Scientist: The target is an N-acetyltransferase domain-containing protein from Micrococcales, possibly a single domain of it, and the binder is a nanobody of 115 residues.

Target sequence: MAALEFRPANEVPFDDVQTVLGSSQAGRCQCQRQVLGDRSWWDMPVGERRMRLAEQSCAGDPAAPTTSGLVAYDDGEPAGWVAVAPRPTYRRYYGRSPVVWRGRHEDRDDDGVWVAACFVVRAGHRGGGLMYELAAAAVDFARSRGATALEGYPIVAADGGEVVWDEASVGTPQVFAAAGLTQVSAPTSRRRVVRIDFDEVSPP

Starting binder: EVQLVESGGGLVQTGDSLRLSCAASGSIGRFRLMAWFRQAPGKQRELVARVARNGYIEYADFAKVRFTISRDTAKQTVYLQMSSLRPEDTAVYYCAVVRRLKAYWGQGTQVTVSS

Computed backbone of the complex, before any changes:
């Protein structure tokens, strides 16, 4: 039976990432909303956003020591994307008083804490639970690359089928809970901070 | 500034073993990843093995049986034990380490396996 396969983005062609993102809102964003986090996002042409994503992911370079995401393949077809990288990568969550830091006292620059920051399921591959599989894969990937924790910053949906893209792309509390993350903060009525901490492991 | 010193390469015969070492200095704190890559003449550099600071290990398919990566976190050193060497293992072997958001590379050590 054909199975879901998750591949680090540096090990796949950049065109496969672009196929998942498509030409709609994900294709215009190129996952740069989370990385830039300020007015520079709004002023940046889509072509520059694409170039930055190619650089961040190291797509097409299997010898890159790092990458910034995973691509899900469904029977060989690019089907999904999750941006997952050390938390300091995502500058949207840094600044004077970002919501996700309320009531928290920790080293914000700790590169052992990662974030699964952006989820995209390709049109035509939705409704089969792929976002749940992407979150699980992001947890496993972050752990395999030395993370001590993975966080998510989901928005509580008022109506599960009616959220705007920006809110859906960050994941949902249900998706993260199924991947083993638990809520550590609820700084607003809608924003949640969820987290899983990893233990050290013996090699398999 | 991170400095990497690789050692242990050389000329050996088919079936021999070698142990490569890579010592990292000039860093505060632990590296998130330590890895070995190799580049054979005329080929692209490829992963051999990586070890994460939490103990997770990944091997390339060609390395899973014959090579073992390990580390000494107190000395910030990563090792590659290579066994049952073959002529196709001939390559420059590079150490790489990752800290924060940056990768650092060693100069490489030559491994040559004669038939």
């Amino acid at each position: 039976m054909a199975a879901l396969e998750f591949r680090p983005a540096n090990e796949v062609p950049f065109d496969d990432v672009q196929t998942v993102l498509g030409s709609s809102q994900a294709g215009r964003c190129q996952c740069q909303r989370q990385v830039l986090g300020d007015r520079s996002w709004w002023d940046m042409p889509v072509g520059e956003r694409r170039m930055r994503l190619a650089e961040q992911s190291c797509a097409g370079d299997p010898a890159a020591p790092t990458t910034s995401g995973l691509v899900a393949y469904d029977d060989g077809e690019p089907a999904g994307w999750v941006a997952v990288a050390p938390r300091p990568t995502y500058r949207r969550y840094y600044g004077r008083s970002p919501v996700v830091w309320r009531g928290r006292h920790e080293d914000r620059d700790d590169d052992g804490v990662w974030v699964a920051a952006c989820f995209v399921v390709r049109a035509g591959h939705r409704g089969g639970g792929l976002m749940y599989e992407l979150a699980a894969a992001a947890v496993d990937f972050a752990r395999s690359r030395g993370a001590t924790a993975l966080e998510g910053y989901p928005i509580v949906a008022a109506d599960g089928g009616e959220v705007v893209w920006d809110e859906a792309s960050v994941g949902t509390p249900q998706v993260f809970a199924a991947a083993g993350l638990t809520q550590v903060s609820a700084p607003t009525s809608r924003r949640r901070v969820v987290r899983i901490d990893f233990d050290e492991v013996s090699p398999p | 500034e991170v400095q990497l010193v690789e050692s242990g390469g050389g000329l050996v015969q088919t079936g021999d073993s070698l142990r490569l070492s890579c010592a990292a200095s000039g860093s505060i704190g632990r590296f998130r990843l330590m890895a070995w890559f190799r580049q054979a003449p005329g080929k692209q550099r490829e992963l051999v093995a990586r070890v994460a600071r939490n103990g997770y290990i990944e091997y390339a398919d060609f390395a899973k049986v014959r090579f073992t990566i390990s580390r000494d976190t107190a000395k910030q050193t990563v090792y590659l034990q290579m066994s049952s060497l073959r002529p196709e293992d001939t390559a420059v072997y590079y150490c790489a380490v990752v800290r924060r958001l940056k990768a650092y590379w060693g100069q490489g050590t030559q491994v040559t396996v004669s038939s």

Where does the nanobody sit?

Colleague: Across a target helix carrying R143 to R145, strand residues P86 and W114, and loops containing A63 to T66, D111 and V201. Numbering runs sequentially along each chain, with no antibody scheme. Every structure and binding effect here is computed rather than measured. Each mutant is compared with the template, the best design so far.

Scientist: How does binding shift, if at all, with Y to K at position 56?

Colleague: It is predicted to shift sharply downward. Y56, in the binder's CDR2, rests against target S144, while the lysine mutant has no reliable pose. Losing the ring and adding positive charge near the target's arginines could both hurt.

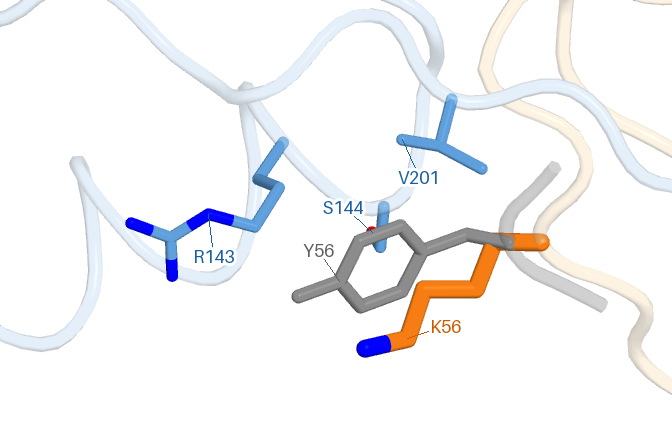
Y to K at position 56 near target R143, S144 and V201, with the old side chain gray, the new one orange and target residues blue. The close-ups each come from a single predicted structure, whose polar contacts are dashed; the text counts only contacts that most of the models share.

Scientist: Does a mutant with L to Y at position 33, Y to K at position 56 and V to G at position 98 outperform the template?

Colleague: No, it is predicted to do far worse. In the template, L33 in CDR1 meets target R145, Y56 meets S144, and V98 in CDR3 meets T66. The mutant cannot be placed with confidence. Since the lysine is so damaging alone, we learn little about the other mutations.

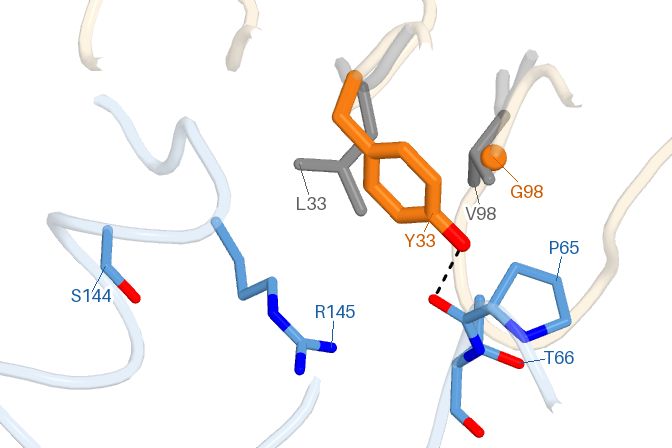
L to Y at position 33 and V to G at position 98, with target P65, T66, S144 and R145.

Scientist: How is binding affected by R to K at position 30, R to L at position 32 and K to R at position 102?

Colleague: Positively, by prediction, and this mutant becomes the template. In CDR1, R32 lies against target W114 and G146 and hydrogen-bonds to the R145 backbone. Leucine gives up that bond and nestles against P86, D111 and W114, which plausibly suits the nonpolar rings. K30 just grazes target D111, and position 102 makes no lasting contact either way. Binder R53 also gains a salt bridge to target D110, and binder F37 and V98 reach P65. This mutant alone cannot apportion the credit.

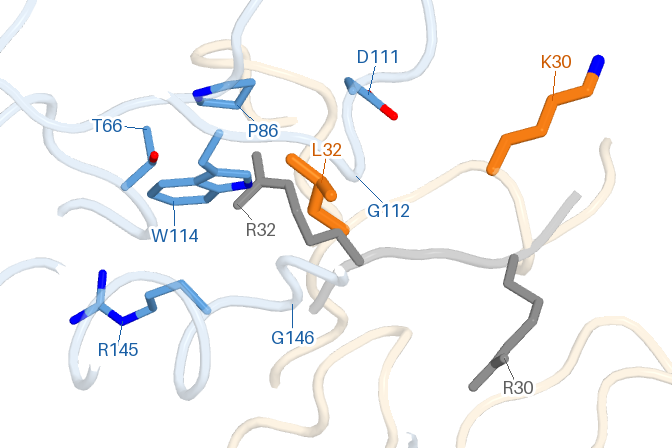
R to L at position 32 and R to K at position 30, with target residues including P86, D111 and W114.

Scientist: What happens to affinity with G to W at position 55?

Colleague: Predicted affinity holds steady, so the template stays. This CDR2 glycine only brushes target V201 and S202, whereas tryptophan lies along V201 through P204. That is the end of the target chain, which may be too mobile to reward extra contact.

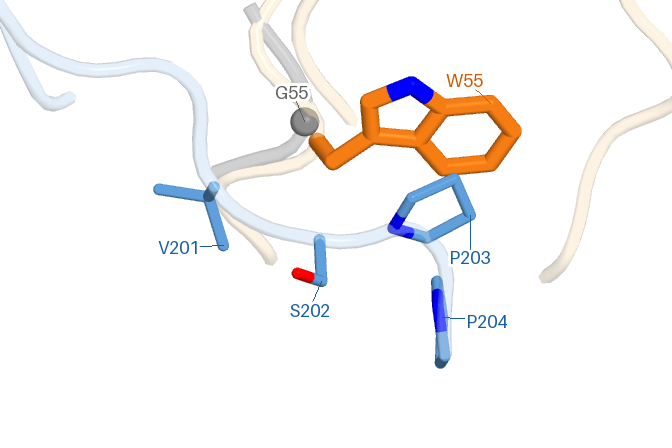
G to W at position 55 beside target V201, S202, P203 and P204.

Scientist: Which way does binding move with A to L at position 103?

Colleague: Steeply downward in the prediction. A103, in CDR3, sits against target P65, and with leucine no dependable pose emerges. There is probably too little room for the longer, branched side chain.

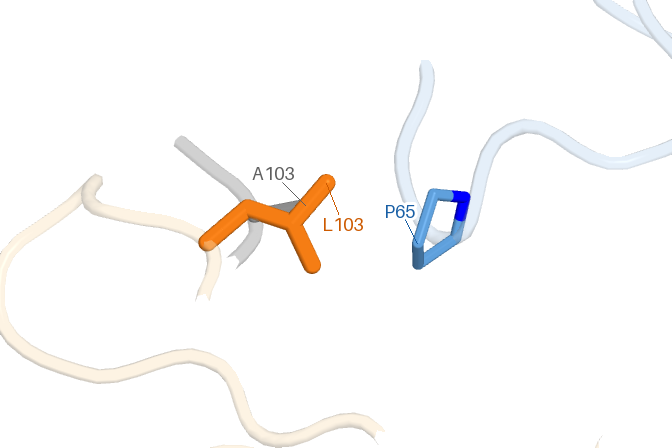
A to L at position 103 beside target P65.

Scientist: Does L to F at position 33 beat the template?

Colleague: No, it is expected to underperform. Both side chains touch target R145, but with phenylalanine, the binder's framework residues F37 and R45 lose target A63, and binder R53 loses its salt bridge to D111. The rigid ring may nudge the whole nanobody out of position.

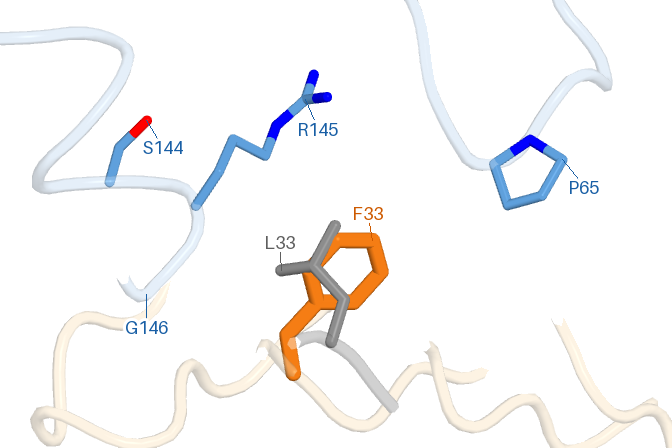
L to F at position 33, with target P65, S144, R145 and G146.

Scientist: How is binding affected by L to I at position 101?

Colleague: It isn't, really, according to the prediction. In CDR3, leucine contacts target S68 and T89, while isoleucine settles against P86, and binder L32 loses touch with D111. This patch seems to accept either hydrophobic shape. We keep leucine.

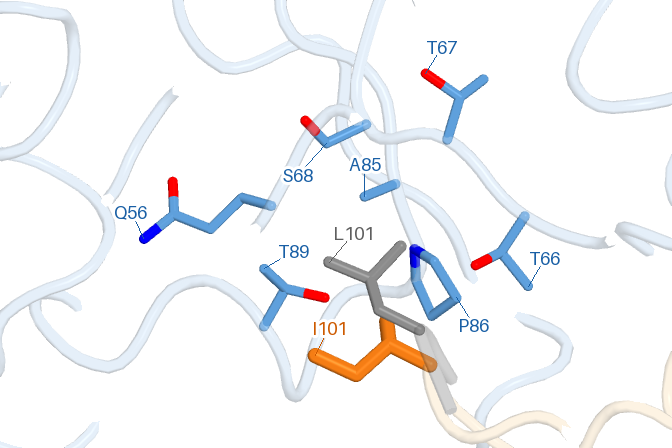
L to I at position 101, with target residues including S68, P86 and T89.

Scientist: What happens to affinity with R to Q at position 53, Y to N at position 56 and R to Y at position 99?

Colleague: Predicted affinity falls. In CDR2, R53 forms salt bridges with target D110 and D111; glutamine instead touches G146 and hydrogen-bonds to its backbone. N56 keeps the contact with target S144 and adds a bond to the R143 backbone. In CDR3, R99 pairs with target D111, which tyrosine only skims. Binder L32 and L101 also lose contacts. The new hydrogen bonds may not repay the lost charge pairing, but no single mutation can be blamed.

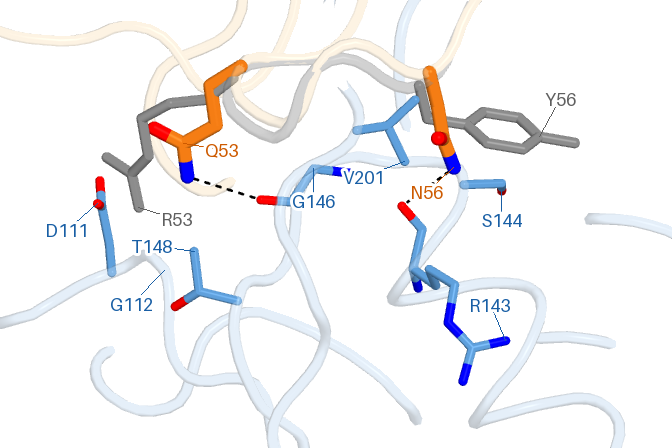
R to Q at position 53 and Y to N at position 56, with target residues including D111, R143, S144 and G146.

Scientist: Does binding shift with R to Y at position 100?

Colleague: It shifts upward in the prediction, making this the new template. Both of these CDR3 residues contact target P88 and D111 or lie close by, and tyrosine makes hydrogen bonds to the D109 backbone and, through its own backbone, to D111. Binder R99 also presses closer to D111, though L32 loses that residue and L101 loses target S68. An uncharged, largely nonpolar side chain may suit the proline surface better than arginine.

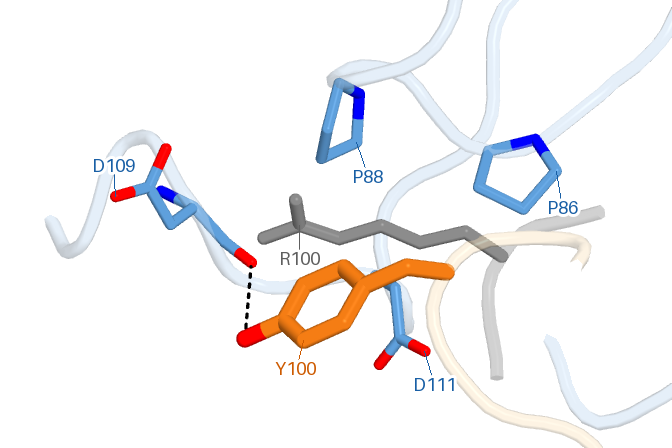
R to Y at position 100, with target P86, P88, D109 and D111.

Scientist: Does A to P at position 103 outperform the template?

Colleague: No, predicted performance is on par, and alanine stays. Proline keeps the same contact with target P65. It is compact, which fits the idea that leucine is too bulky here.

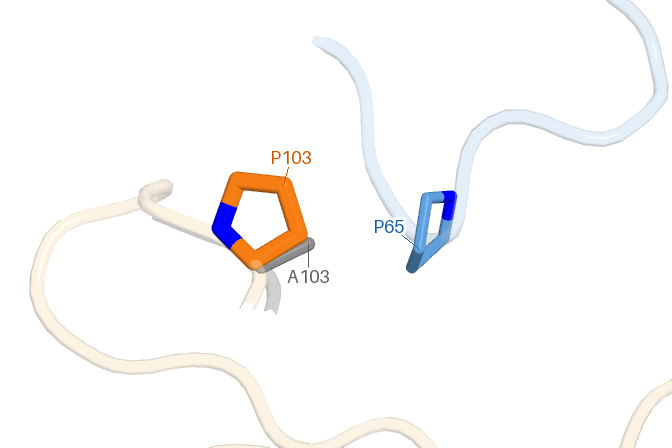
A to P at position 103 beside target P65.

Scientist: How is binding affected by R to D at position 50, Y to R at position 100 and L to D at position 101?

Colleague: Very negatively, by prediction. In the template, R50 in CDR2 leans on target R145 despite their like charges, Y100 engages P88, D109 and D111, and L101 covers T66, A85, P86 and T89. The mutant has no trustworthy pose. Aspartate opposite R145 looks attractive, but it arrives with the return to arginine at 100 and a charge on the patch that L101 covers, so its own effect is unknown.

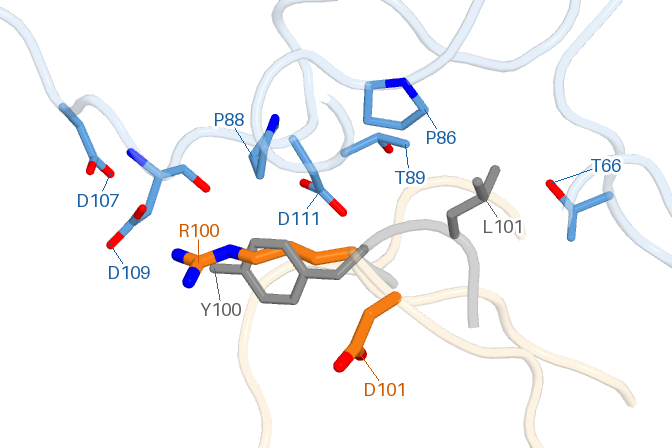
L to D at position 101 and Y to R at position 100, laid onto the template's pose, with target residues including P86, P88, T89 and D111.

Scientist: What happens to affinity with R to Y at position 99 alone?

Colleague: Computed affinity holds steady, and we keep arginine. The salt bridge to target D111 gives way to a glancing touch, while binder Y100 gains contact and a hydrogen bond with D109, perhaps compensating. This hints that the earlier loss owes more to positions 53 and 56, although the template has changed since.

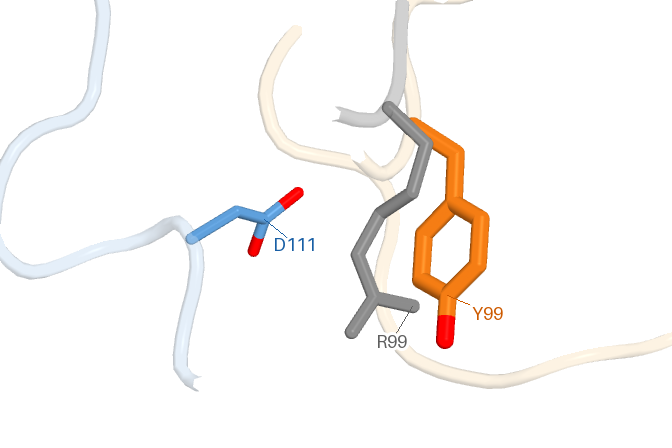
R to Y at position 99 beside target D111.

Scientist: How does binding shift with Y to L at position 100?

Colleague: It doesn't shift appreciably in the prediction, so tyrosine stays. Leucine drops the hydrogen bonds to target D109 and D111 and rests on P86 and P88. Binder R53 loses its bridge to D110 and R99 loses D111, while L101 regains S68. Since leucine keeps pace anyway, nonpolar contact with the prolines may matter more than tyrosine's hydrogen bonds.

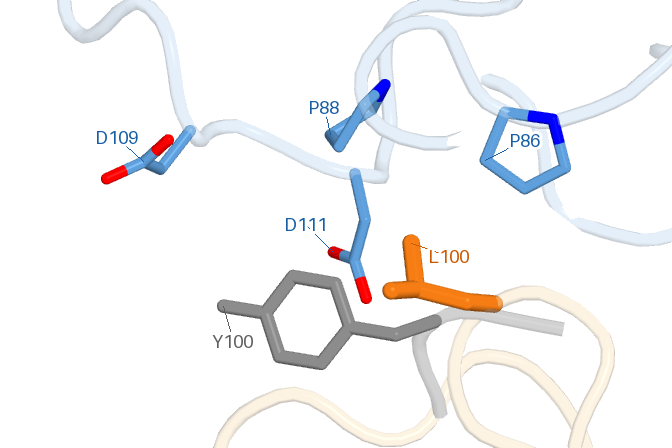
Y to L at position 100, with target P86, P88, D109 and D111.

Scientist: Does A to G at position 52 do better than the template?

Colleague: Yes, it is predicted to outperform it and takes its place. This CDR2 alanine lightly touches target S144, R145 and G146, and glycine brushes only G146, but binder Y56 now reaches R143. Removing the methyl group may let the loop settle against the helix, though the contacts only partly explain the gain.

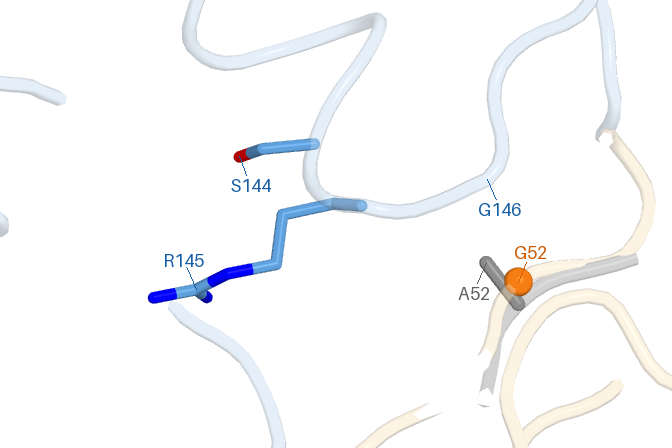
A to G at position 52, with target S144, R145 and G146.

Scientist: How is binding affected by L to R at position 32, restoring the starting residue?

Colleague: Negatively, and by a large predicted margin. Leucine lies against target W114 and G146. Arginine keeps those contacts and adds a salt bridge to D111 and a hydrogen bond to the R145 backbone, while binder L101 gains a backbone bond to T66. The contacts alone don't explain the drop, though burying a charge beside W114 may cost more than those bonds return. It suggests that leucine contributes to the earlier gain, where it arrives with mutations at 30 and 102.

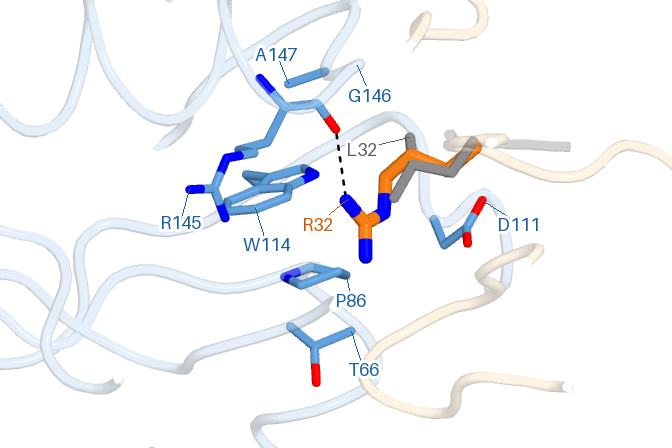
L to R at position 32, with target residues including D111, W114, R145 and G146.

Scientist: What happens to affinity with L to M at position 33?

Colleague: It is expected to hold steady, so leucine stays. Methionine trades contact with target R145 for P65. Its flexible chain probably adapts where phenylalanine's ring cannot.

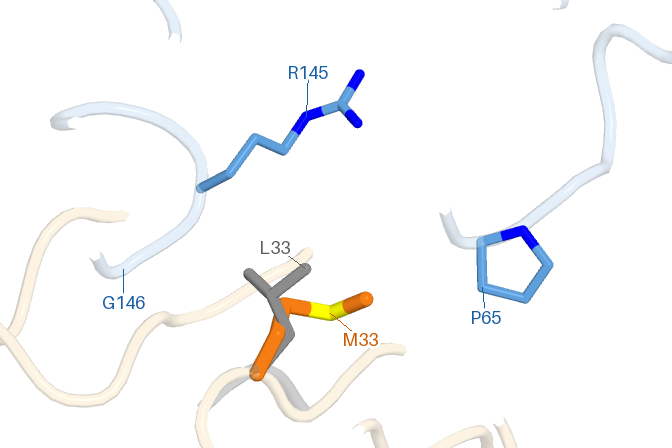
L to M at position 33, with target P65, R145 and G146.

Scientist: Which design comes out best overall?

Colleague: The one carrying R to K at position 30, R to L at position 32, A to G at position 52, R to Y at position 100 and K to R at position 102. It is predicted to bind far better than the starting nanobody, with a confidently modelled interface.

Final binder: EVQLVESGGGLVQTGDSLRLSCAASGSIGKFLLMAWFRQAPGKQRELVARVGRNGYIEYADFAKVRFTISRDTAKQTVYLQMSSLRPEDTAVYYCAVVRYLRAYWGQGTQVTVSS

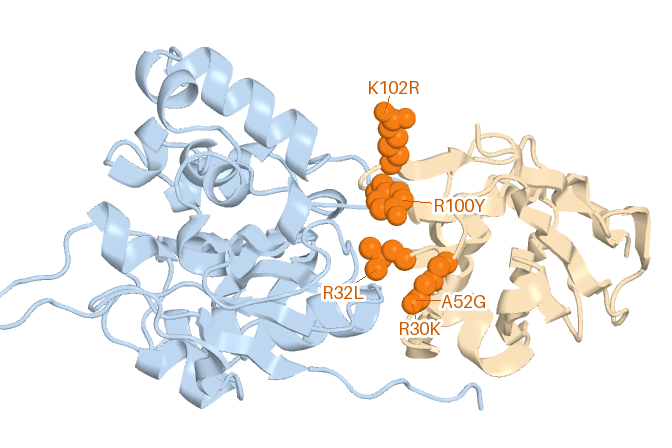
The whole final complex, with the target pale blue, the binder pale orange and side chains that differ from the start as orange spheres.

Scientist: So what does this target want from a binder?

Colleague: The predictions favor hydrophobic side chains on its nonpolar patches: leucine at binder position 32 against target W114, tyrosine or leucine at 100, and leucine or isoleucine at 101, near P86 and P88. They favor leucine or methionine at 33, and compact residues where space seems tight, meaning glycine at 52 and alanine or proline at 103.

In CDR2, the best design keeps Y56 against the target helix, R53 paired with target D110 and D111, and N54 hydrogen-bonded to the backbone of target R143, A147 and V201. Binder framework residues F37, R45 and W105 cover target A63 and P65. N54 and those framework residues are never varied, and R53 is never varied alone, so their importance is inferred.

The predictions disfavor arginine at binder position 32, phenylalanine at 33, lysine at 56 and leucine at 103. Extra bulk at 55 brings no predicted gain, and an added salt bridge or hydrogen bond does not by itself make a better design.